# Substitutions in a minibinder against GltF

The target was protein GltF from Pseudomonas.

Target sequence: MKTLLSTVAASVMLVTGATAFAASTVDLAVKGLIVPSACTPSLSGGGIIDHGKISAKDLRPNNPTLIGTHTLIIEVNCDGPTTFALNSIDNRAESALMSTLYGLGLINGTQKLGWFTLILENAIADGAPVKTIASGDGGKTWYEERFWDPGLYMSVAATSDTSTPVPATELVADLQVNTSIARTDGLDLTNEVTLDGSATLEVKYL

Starting binder sequence: MEEILDRLVDVLNEVNSEKNQFDIVIFDLETELGQEQLKSFIRRVLMGDEEKKKEAMELLEQAVAAQ

Predicted structure:
């Protein structure tokens, strides 16, 4: 009696588990975007920075360690003259040590490994040098800035008036990425750990 | 504005020499990059960014408690 009940209970749990994987209904989704203007952002090298292997012995116990500086080319190409901004979303924000820094992921479940920062330099819009400008209020007010925080809108302006974004058909700039590991006296590096930074760059139409 | 930011960085670097375990060391004030990162953070505060203001207050509270 107890053995049969245990066998039936296990069989019911297996069937219940199987039915949890296979519902009697299935969803169909149709997705896409209709946009007012098509601007396409791109990064050189597929947007990938690989630091390879880094020896923990080269990291500082009481200070952050800059492990590398990489420069990517960021481009935005539009169908015609368009006033736009770029926004950056930190996909590892839970691991960021400050809101102006991009996270590199958690190691050992809880420890914040470090950060990277983004800097725009040498911006050229439609063949002419421009200044990079930032908005912290969703595009209402602008100021000259090179440092690109997560969630900060970045655009371009004429050198004579950095308070107003200008339209562009083609934007090209250097995107400098500086990657740092946090002071190691707060980290367990006895085993191999992974750098897992990730950001999404998106166009905002102004 | 830049002179004020430079002076604030100098003051914060002097405070940080007391070896606070958690906090101001994030900006590595021994380097130009770290100093510029701190200046950009302070610029956000001065431009009225409420999230950065809150973070700045938390850093100051930690620095006071470490005395």
């Amino acid at each position: 009696m107890k053995t049969l009940l245990s066998t039936v209970a296990a069989s019911v749990m297996l069937v219940t588990g199987a039915t949890a994987f296979a519902a009697s209904t299935v969803d169909l989704a149709v997705k896409g975007l209709i946009v007012p203007s098509a601007c396409t952002p791109s990064l050189s090298g597929g947007g990938i920075i690989d630091h390879g292997k880094i020896s923990a012995k080269d990291l500082r116990p009481n200070n952050p360690t800059l492990i590398g500086t990489h420069t990517l080319i960021i481009e935005v190409n539009c169908d015609g003259p368009t006033t736009f901004a770029l926004n950056s979303i930190d996909n590892r924000a839970e691991s960021a040590l400050m809101s102006t820094l991009y996270g590199l992921g958690l190691i050992n479940g809880t420890q914040k490994l470090g950060w990277f920062t983004l800097i725009l330099e040498n911006a050229i819009a439609d063949g002419a040098p421009v200044k990079t400008i930032a908005s912290g209020d969703g595009g209402k007010t602008w100021y000259e800035e090179r440092f690109w925080d997560p969630g900060l809108y970045m655009s371009v302006a004429a050198t004579s008036d950095t308070s107003t974004p200008v339209p562009a058909t083609e934007l090209v700039a250097d995107l400098q990425v500086n990657t740092s590991i946090a002071r190691t006296d707060g980290l367990d590096l006895t085993n191999e750990v992974t750098l897992d930074g990730s950001a999404t760059l998106e166009v905002k139409y102004l | 504005m830049e002179e004020i930011l430079d002076r604030l960085v100098d003051v914060l670097n002097e405070v940080n020499s007391e070896k606070n375990q958690f906090d101001i060391v994030i900006f590595d004030l021994e380097t130009e990059l770290g100093q510029e990162q701190l200046k950009s953070f302070i610029r956000r505060v001065l431009m009225g960014d409420e999230e950065k203001k809150k973070e700045a207050m938390e850093l100051l509270e930690q620095a006071v408690a470490a005395q």

All structures and binding outcomes here were computed, not measured.

## Q21D/F27R

Against GltF, Q21D/F27R made for a far worse predicted binder, so the starting sequence remained the working design. In the binder's loop, Phe27 had rested against target Met98, while Gln21 had no consistent partner. The variant could not be placed reliably, leaving its contacts unknown. A charged arginine was probably a poor substitute for an aromatic ring beside methionine.

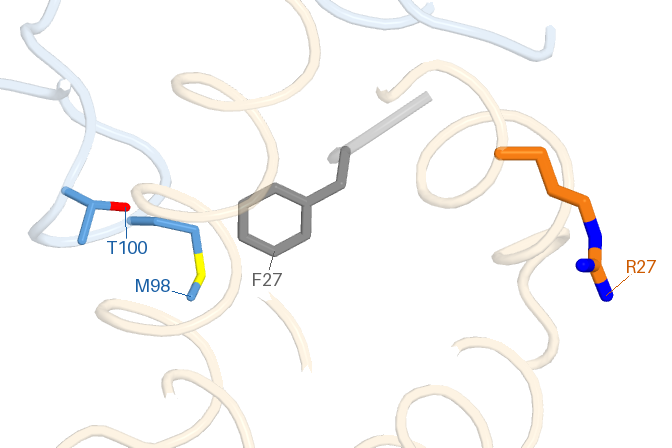
F27R overlaid on the earlier pose near target Met98 and Thr100, with the old side chain gray, the new one orange and target residues blue. Dashes in these pictures mark polar contacts in a single prediction; some don't hold up in repeat predictions, and the text doesn't count them.

## D28E/R44A

With D28E/R44A, the complex was predicted to be far less stable, and the pair was dropped. Loop residue Glu28 preserved aspartate's salt bridge to target Arg60. In helix 2, however, Ala44 gave up arginine's salt bridges to target Glu145 and Asp149 and its hydrogen bond to the target's Phe147 backbone. The binder also shifted, so the damage may have extended beyond either site.

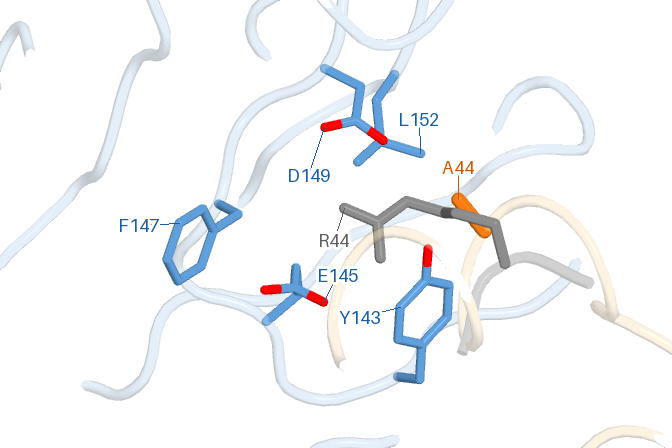
R44A beside target Tyr143, Glu145, Phe147 and Asp149.

## Q37I/R44Q

Checked in silico, Q37I/R44Q looked like a wash, and the working design stayed. Ile37, in helix 2, kept glutamine's contact with target Thr117 and added target Phe147. Gln44 traded arginine's salt bridges for a hydrogen bond to target Asp149. The added nonpolar contact may have compensated, as may new salt bridges from binder Glu36 and Lys52 to target Arg146 and Asp149, respectively.

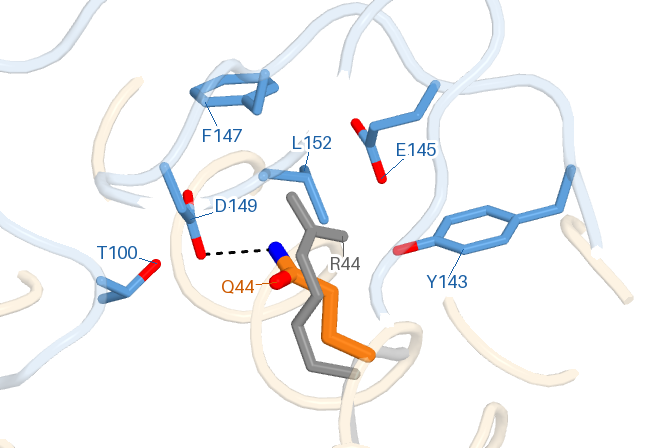
R44Q near target Glu145, Phe147 and Asp149.

## Q37L/V45H

Q37L/V45H made for a better predicted binder and became the working design. Where Gln37 had met only target Thr117, Leu37 also reached target Leu101 and Phe147, nonpolar neighbours that plausibly suited leucine better than an amide. Further along helix 2, His45 grazed target Thr100, whereas valine had made no lasting contact.

Elsewhere, binder Glu18 gained hydrogen bonds to target Ser99, and binder Phe22 met target Met98, although binder Arg44 let go of target Glu145. Neither substitution could be credited alone.

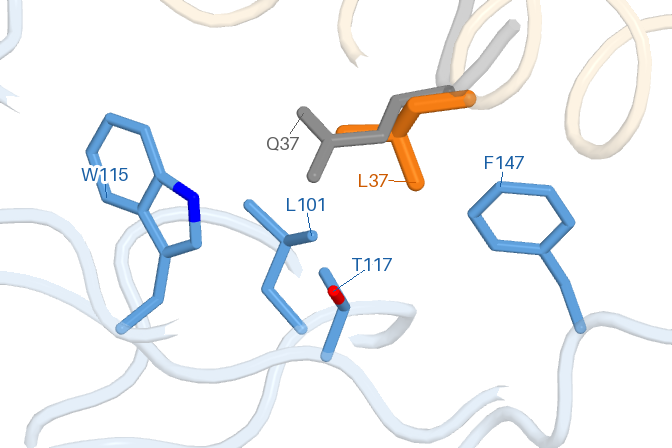
Q37L among target Leu101, Trp115, Thr117 and Phe147.

## R43L/R44M

Once the binder acquired R43L/R44M, the modelled complex was less stable, and the pair was set aside. These helix 2 arginines had formed salt bridges with target Glu145 and Asp149, respectively. Leu43 found no regular partner, and Met44 only brushed the surface, suggesting that uncharged, greasy side chains served this acidic patch poorly.

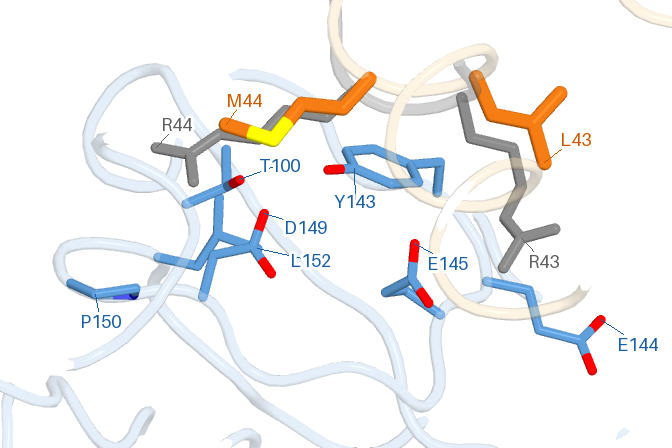
R43L/R44M near target Tyr143, Glu145, Asp149 and Leu152.

## F27L/L33M

In silico, F27L/L33M looked like a large downgrade and was not kept. Leu27 retained only a trace of phenylalanine's contact with target Met98. In helix 2, Leu33 had nestled against target Leu66, Phe147 and Asn178; Met33 kept Phe147 but exchanged the others for target Ile119. Both substitutions preserved hydrophobicity, so shape probably mattered too.

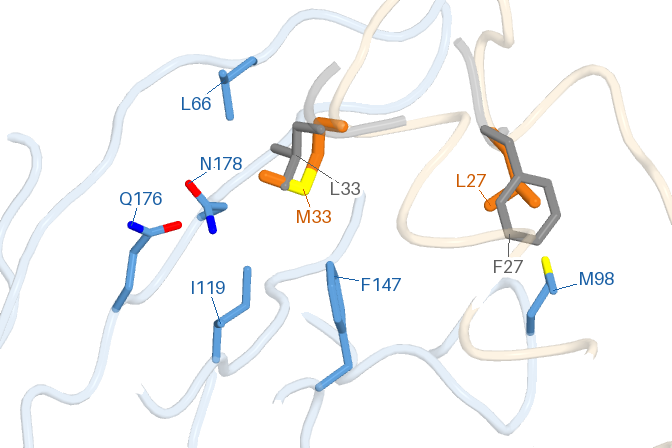
F27L/L33M with target Leu66, Met98, Ile119, Phe147 and Asn178.

## F22Y/R43D

Against the target, F22Y/R43D gave a far worse predicted binder and was discarded. Loop residue Tyr22 touched target Met98 as phenylalanine had. Asp43 lost arginine's salt bridge to target Glu145 and brought a negative charge near that acid. Repulsion may have contributed, even though binder Arg44 took over the bridge.

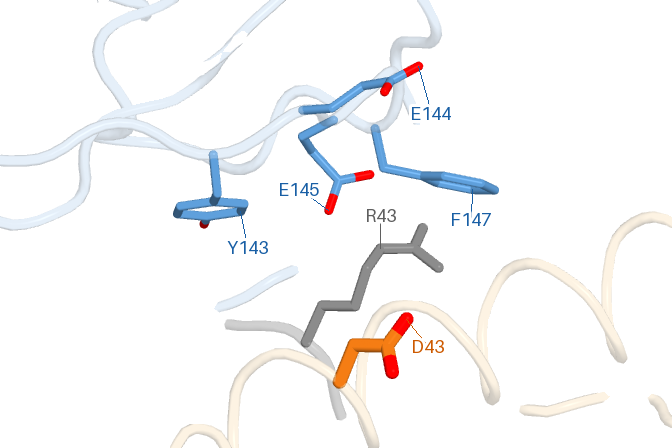
R43D beside target Tyr143, Glu144 and Glu145.

## D28E/R43Q

With D28E/R43Q, the complex was expected to be much less stable, leaving the working design unchanged. This time Glu28 lost the salt bridge to target Arg60, hydrogen-bonding instead to the target's Ser180 and Leu66 backbone. Gln43 lost the bridge to target Glu145. The new hydrogen bonds apparently could not replace those charge pairs.

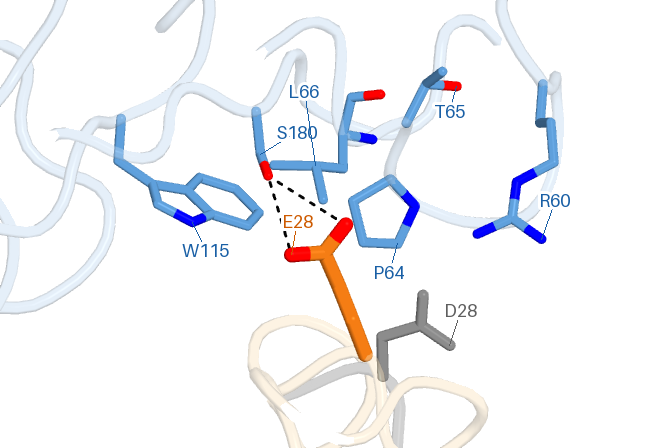
D28E near target Arg60, Pro64, Leu66 and Ser180.

## I26M/E36A

Checked computationally, I26M/E36A looked like a downgrade and was dropped. Loop residue Met26 kept isoleucine's contacts with target Met98 and Trp115 and added target Leu97. Ala36, in helix 2, still touched target Phe147, as glutamate had. The contacts did not explain the decline.

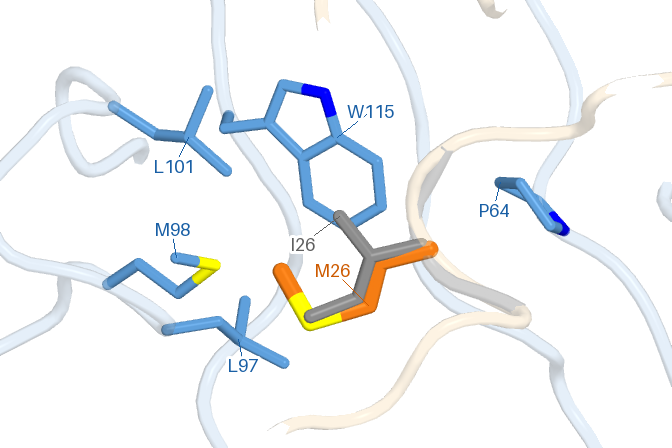
I26M among target Leu97, Met98 and Trp115.

## I26Y/L37T

I26Y/L37T made for a worse predicted binder and was not carried forward. Tyr26 likewise added target Leu97 to isoleucine's partners, but Thr37 lost target Leu101 and Thr117, keeping only Phe147. Binder Glu18 also lost its hydrogen bonds to target Ser99. The shorter, more polar threonine may have filled leucine's space poorly.

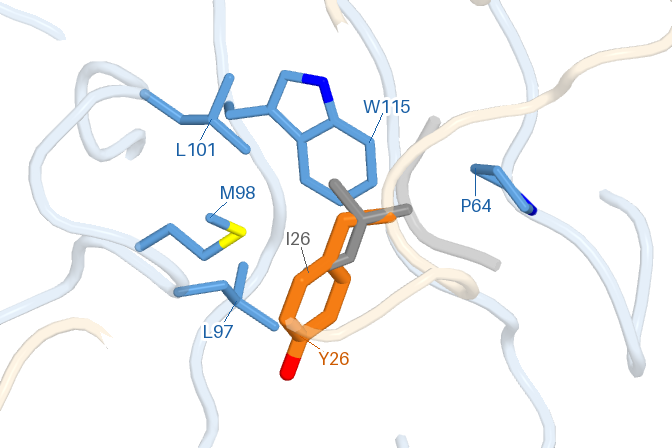
I26Y beside target Leu97, Met98 and Trp115.

## L33E/R43E

After L33E/R43E, the computed complex was far less stable, and the variant was rejected. No reliable binding position emerged. Judging from the old contacts, Glu33 would have put a charge against the target's nonpolar Leu66 and Phe147, while Glu43 would have turned attraction to target Glu145 into repulsion.

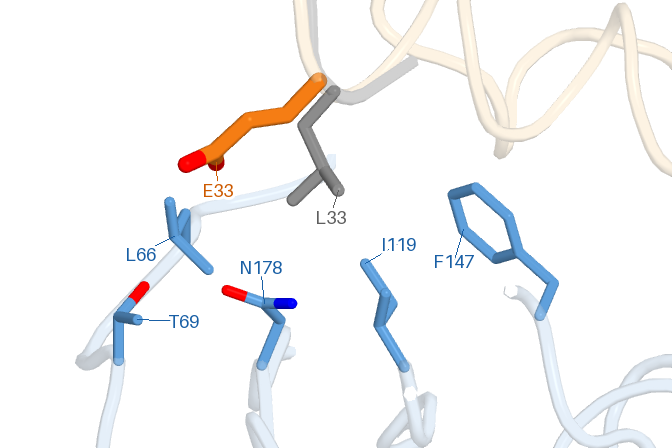
L33E overlaid on the earlier pose near target Leu66, Phe147 and Asn178.

## E36L/R44Q

In silico, E36L/R44Q looked like a steep downgrade, so the working design stood. Leu36 stayed against target Phe147, while Gln44 replaced the salt bridge to target Asp149 with a hydrogen bond. Binder Asp28 and Leu33 lost touch with target Pro64 and Phe147, respectively. R44Q had been tolerated alongside Q37I, so the accompanying substitution or the changed background probably mattered.

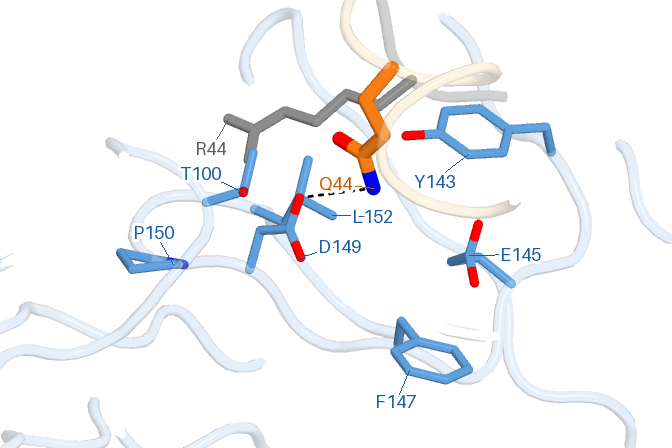
R44Q near target Tyr143, Asp149 and Leu152.

## F41Y/M47H

Against GltF, F41Y/M47H made for a better predicted binder and joined Q37L/V45H in the working design. Tyr41, in helix 2, preserved phenylalanine's contact with target Met98 and added target Thr100. In the following loop, His47 lay against target Tyr143 as methionine had, and also hydrogen-bonded to target Thr141. Binder Arg43 regained contact with target Tyr143. Adding polar groups while preserving packing may have helped, though neither substitution was tested alone.

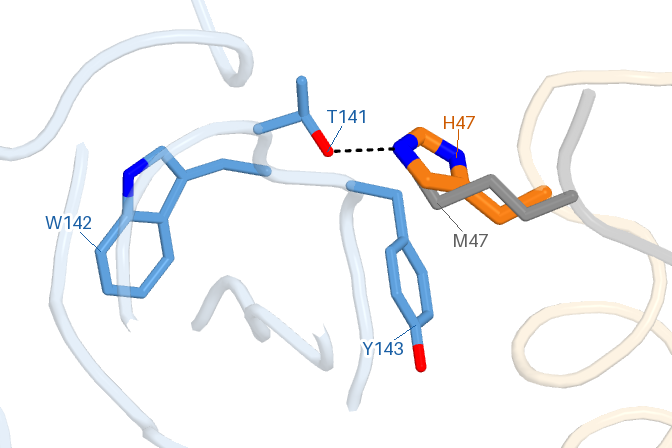
M47H beside target Thr141, Trp142 and Tyr143.

## I26V/D28Q

With I26V/D28Q, the complex was predicted to be much less stable, and neither substitution was kept. Val26 lost isoleucine's hold on target Met98 and Trp115, and Gln28 lost aspartate's on target Arg60 and Pro64. The binder shifted, suggesting that isoleucine's reach, aspartate's charge or both had helped to anchor the loop.

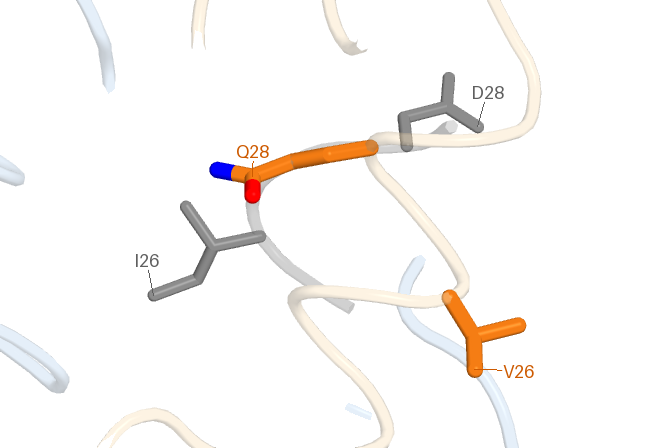
I26V/D28Q with the old binder overlaid on the new pose and no target residue close enough to draw.

## F27K/D28L

Checked by computation, F27K/D28L looked like a major downgrade and was set aside. The binder moved, with Lys27 leaving target Met98 to hydrogen-bond with the target's Asn63 and Asn62 backbone. Leu28 lost the salt bridge to target Arg60 and only skimmed target Met98 and Trp115. Reversing the order of nonpolar and charged residues probably mismatched the loop with this surface.

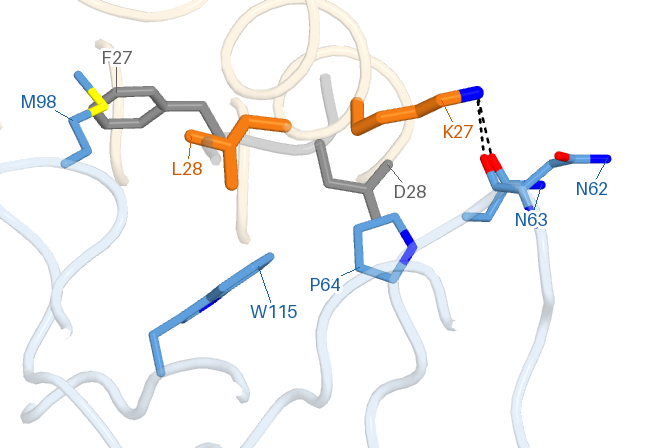
F27K/D28L near target Asn62, Asn63, Met98 and Trp115, with the old binder overlaid on the new pose.

## S17E/F27A

S17E/F27A gave a far worse predicted binder and was not adopted. Loop residue Glu17 lost serine's faint contact with target Ser99, and Ala27 no longer reached target Met98. Binder Val25 picked up target Leu97, Met98 and Leu101, but binder Ile26 lost target Trp115. This rearrangement apparently could not make up for the missing ring.

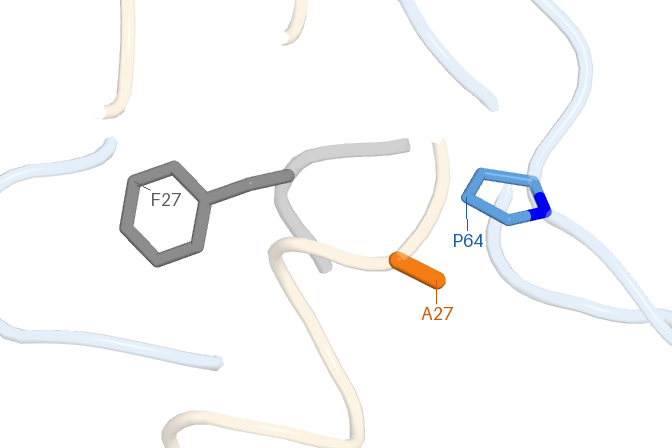
F27A near target Pro64, with the old binder overlaid on the new pose.

## Q37L/F41Y/V45H/M47H

The best design overall carried Q37L/F41Y/V45H/M47H. It was predicted to bind far better than the starting sequence, with a confidently modelled interface.

Final binder sequence: MEEILDRLVDVLNEVNSEKNQFDIVIFDLETELGQELLKSYIRRHLHGDEEKKKEAMELLEQAVAAQ

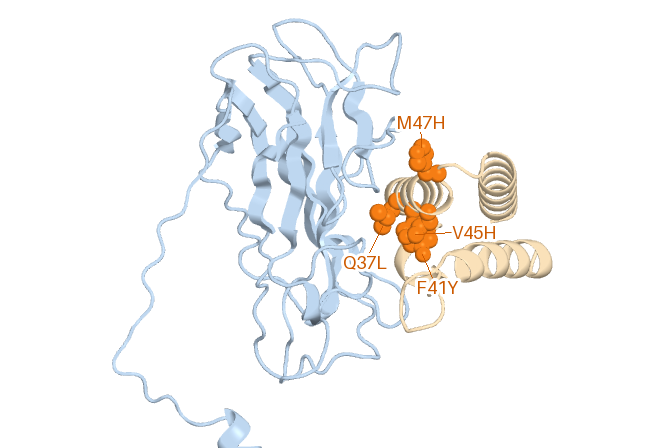
The whole final complex, with GltF pale blue, the binder pale orange and the Q37L/F41Y/V45H/M47H side chains as orange spheres.

## What GltF wanted from a binder

The predictions favored a closely fitted nonpolar centre. Binder Phe22, Ile26, Phe27 and Tyr41 gathered around target Met98, while leucines at binder positions 33 and 37 met target Phe147 and its neighbours.

Around that centre, they favored complementary charges: binder Asp28 for target Arg60, binder Glu36 for target Arg146, and binder Arg43 and Arg44 for target Glu145 and Asp149. Binder Glu18 and His47 supplied hydrogen bonds to target Ser99 and Thr141, respectively.

Because substitutions came in pairs, these preferences remained inferences. Still, every variant that replaced binder Ile26, Phe27, Asp28, Leu33, Glu36 or Arg43 fared worse in prediction, even with similar chemistry. The predictions argued most strongly against removing the ring at binder position 27, altering the short acid at 28, changing the leucine at 33, or giving up the positive charge at 43.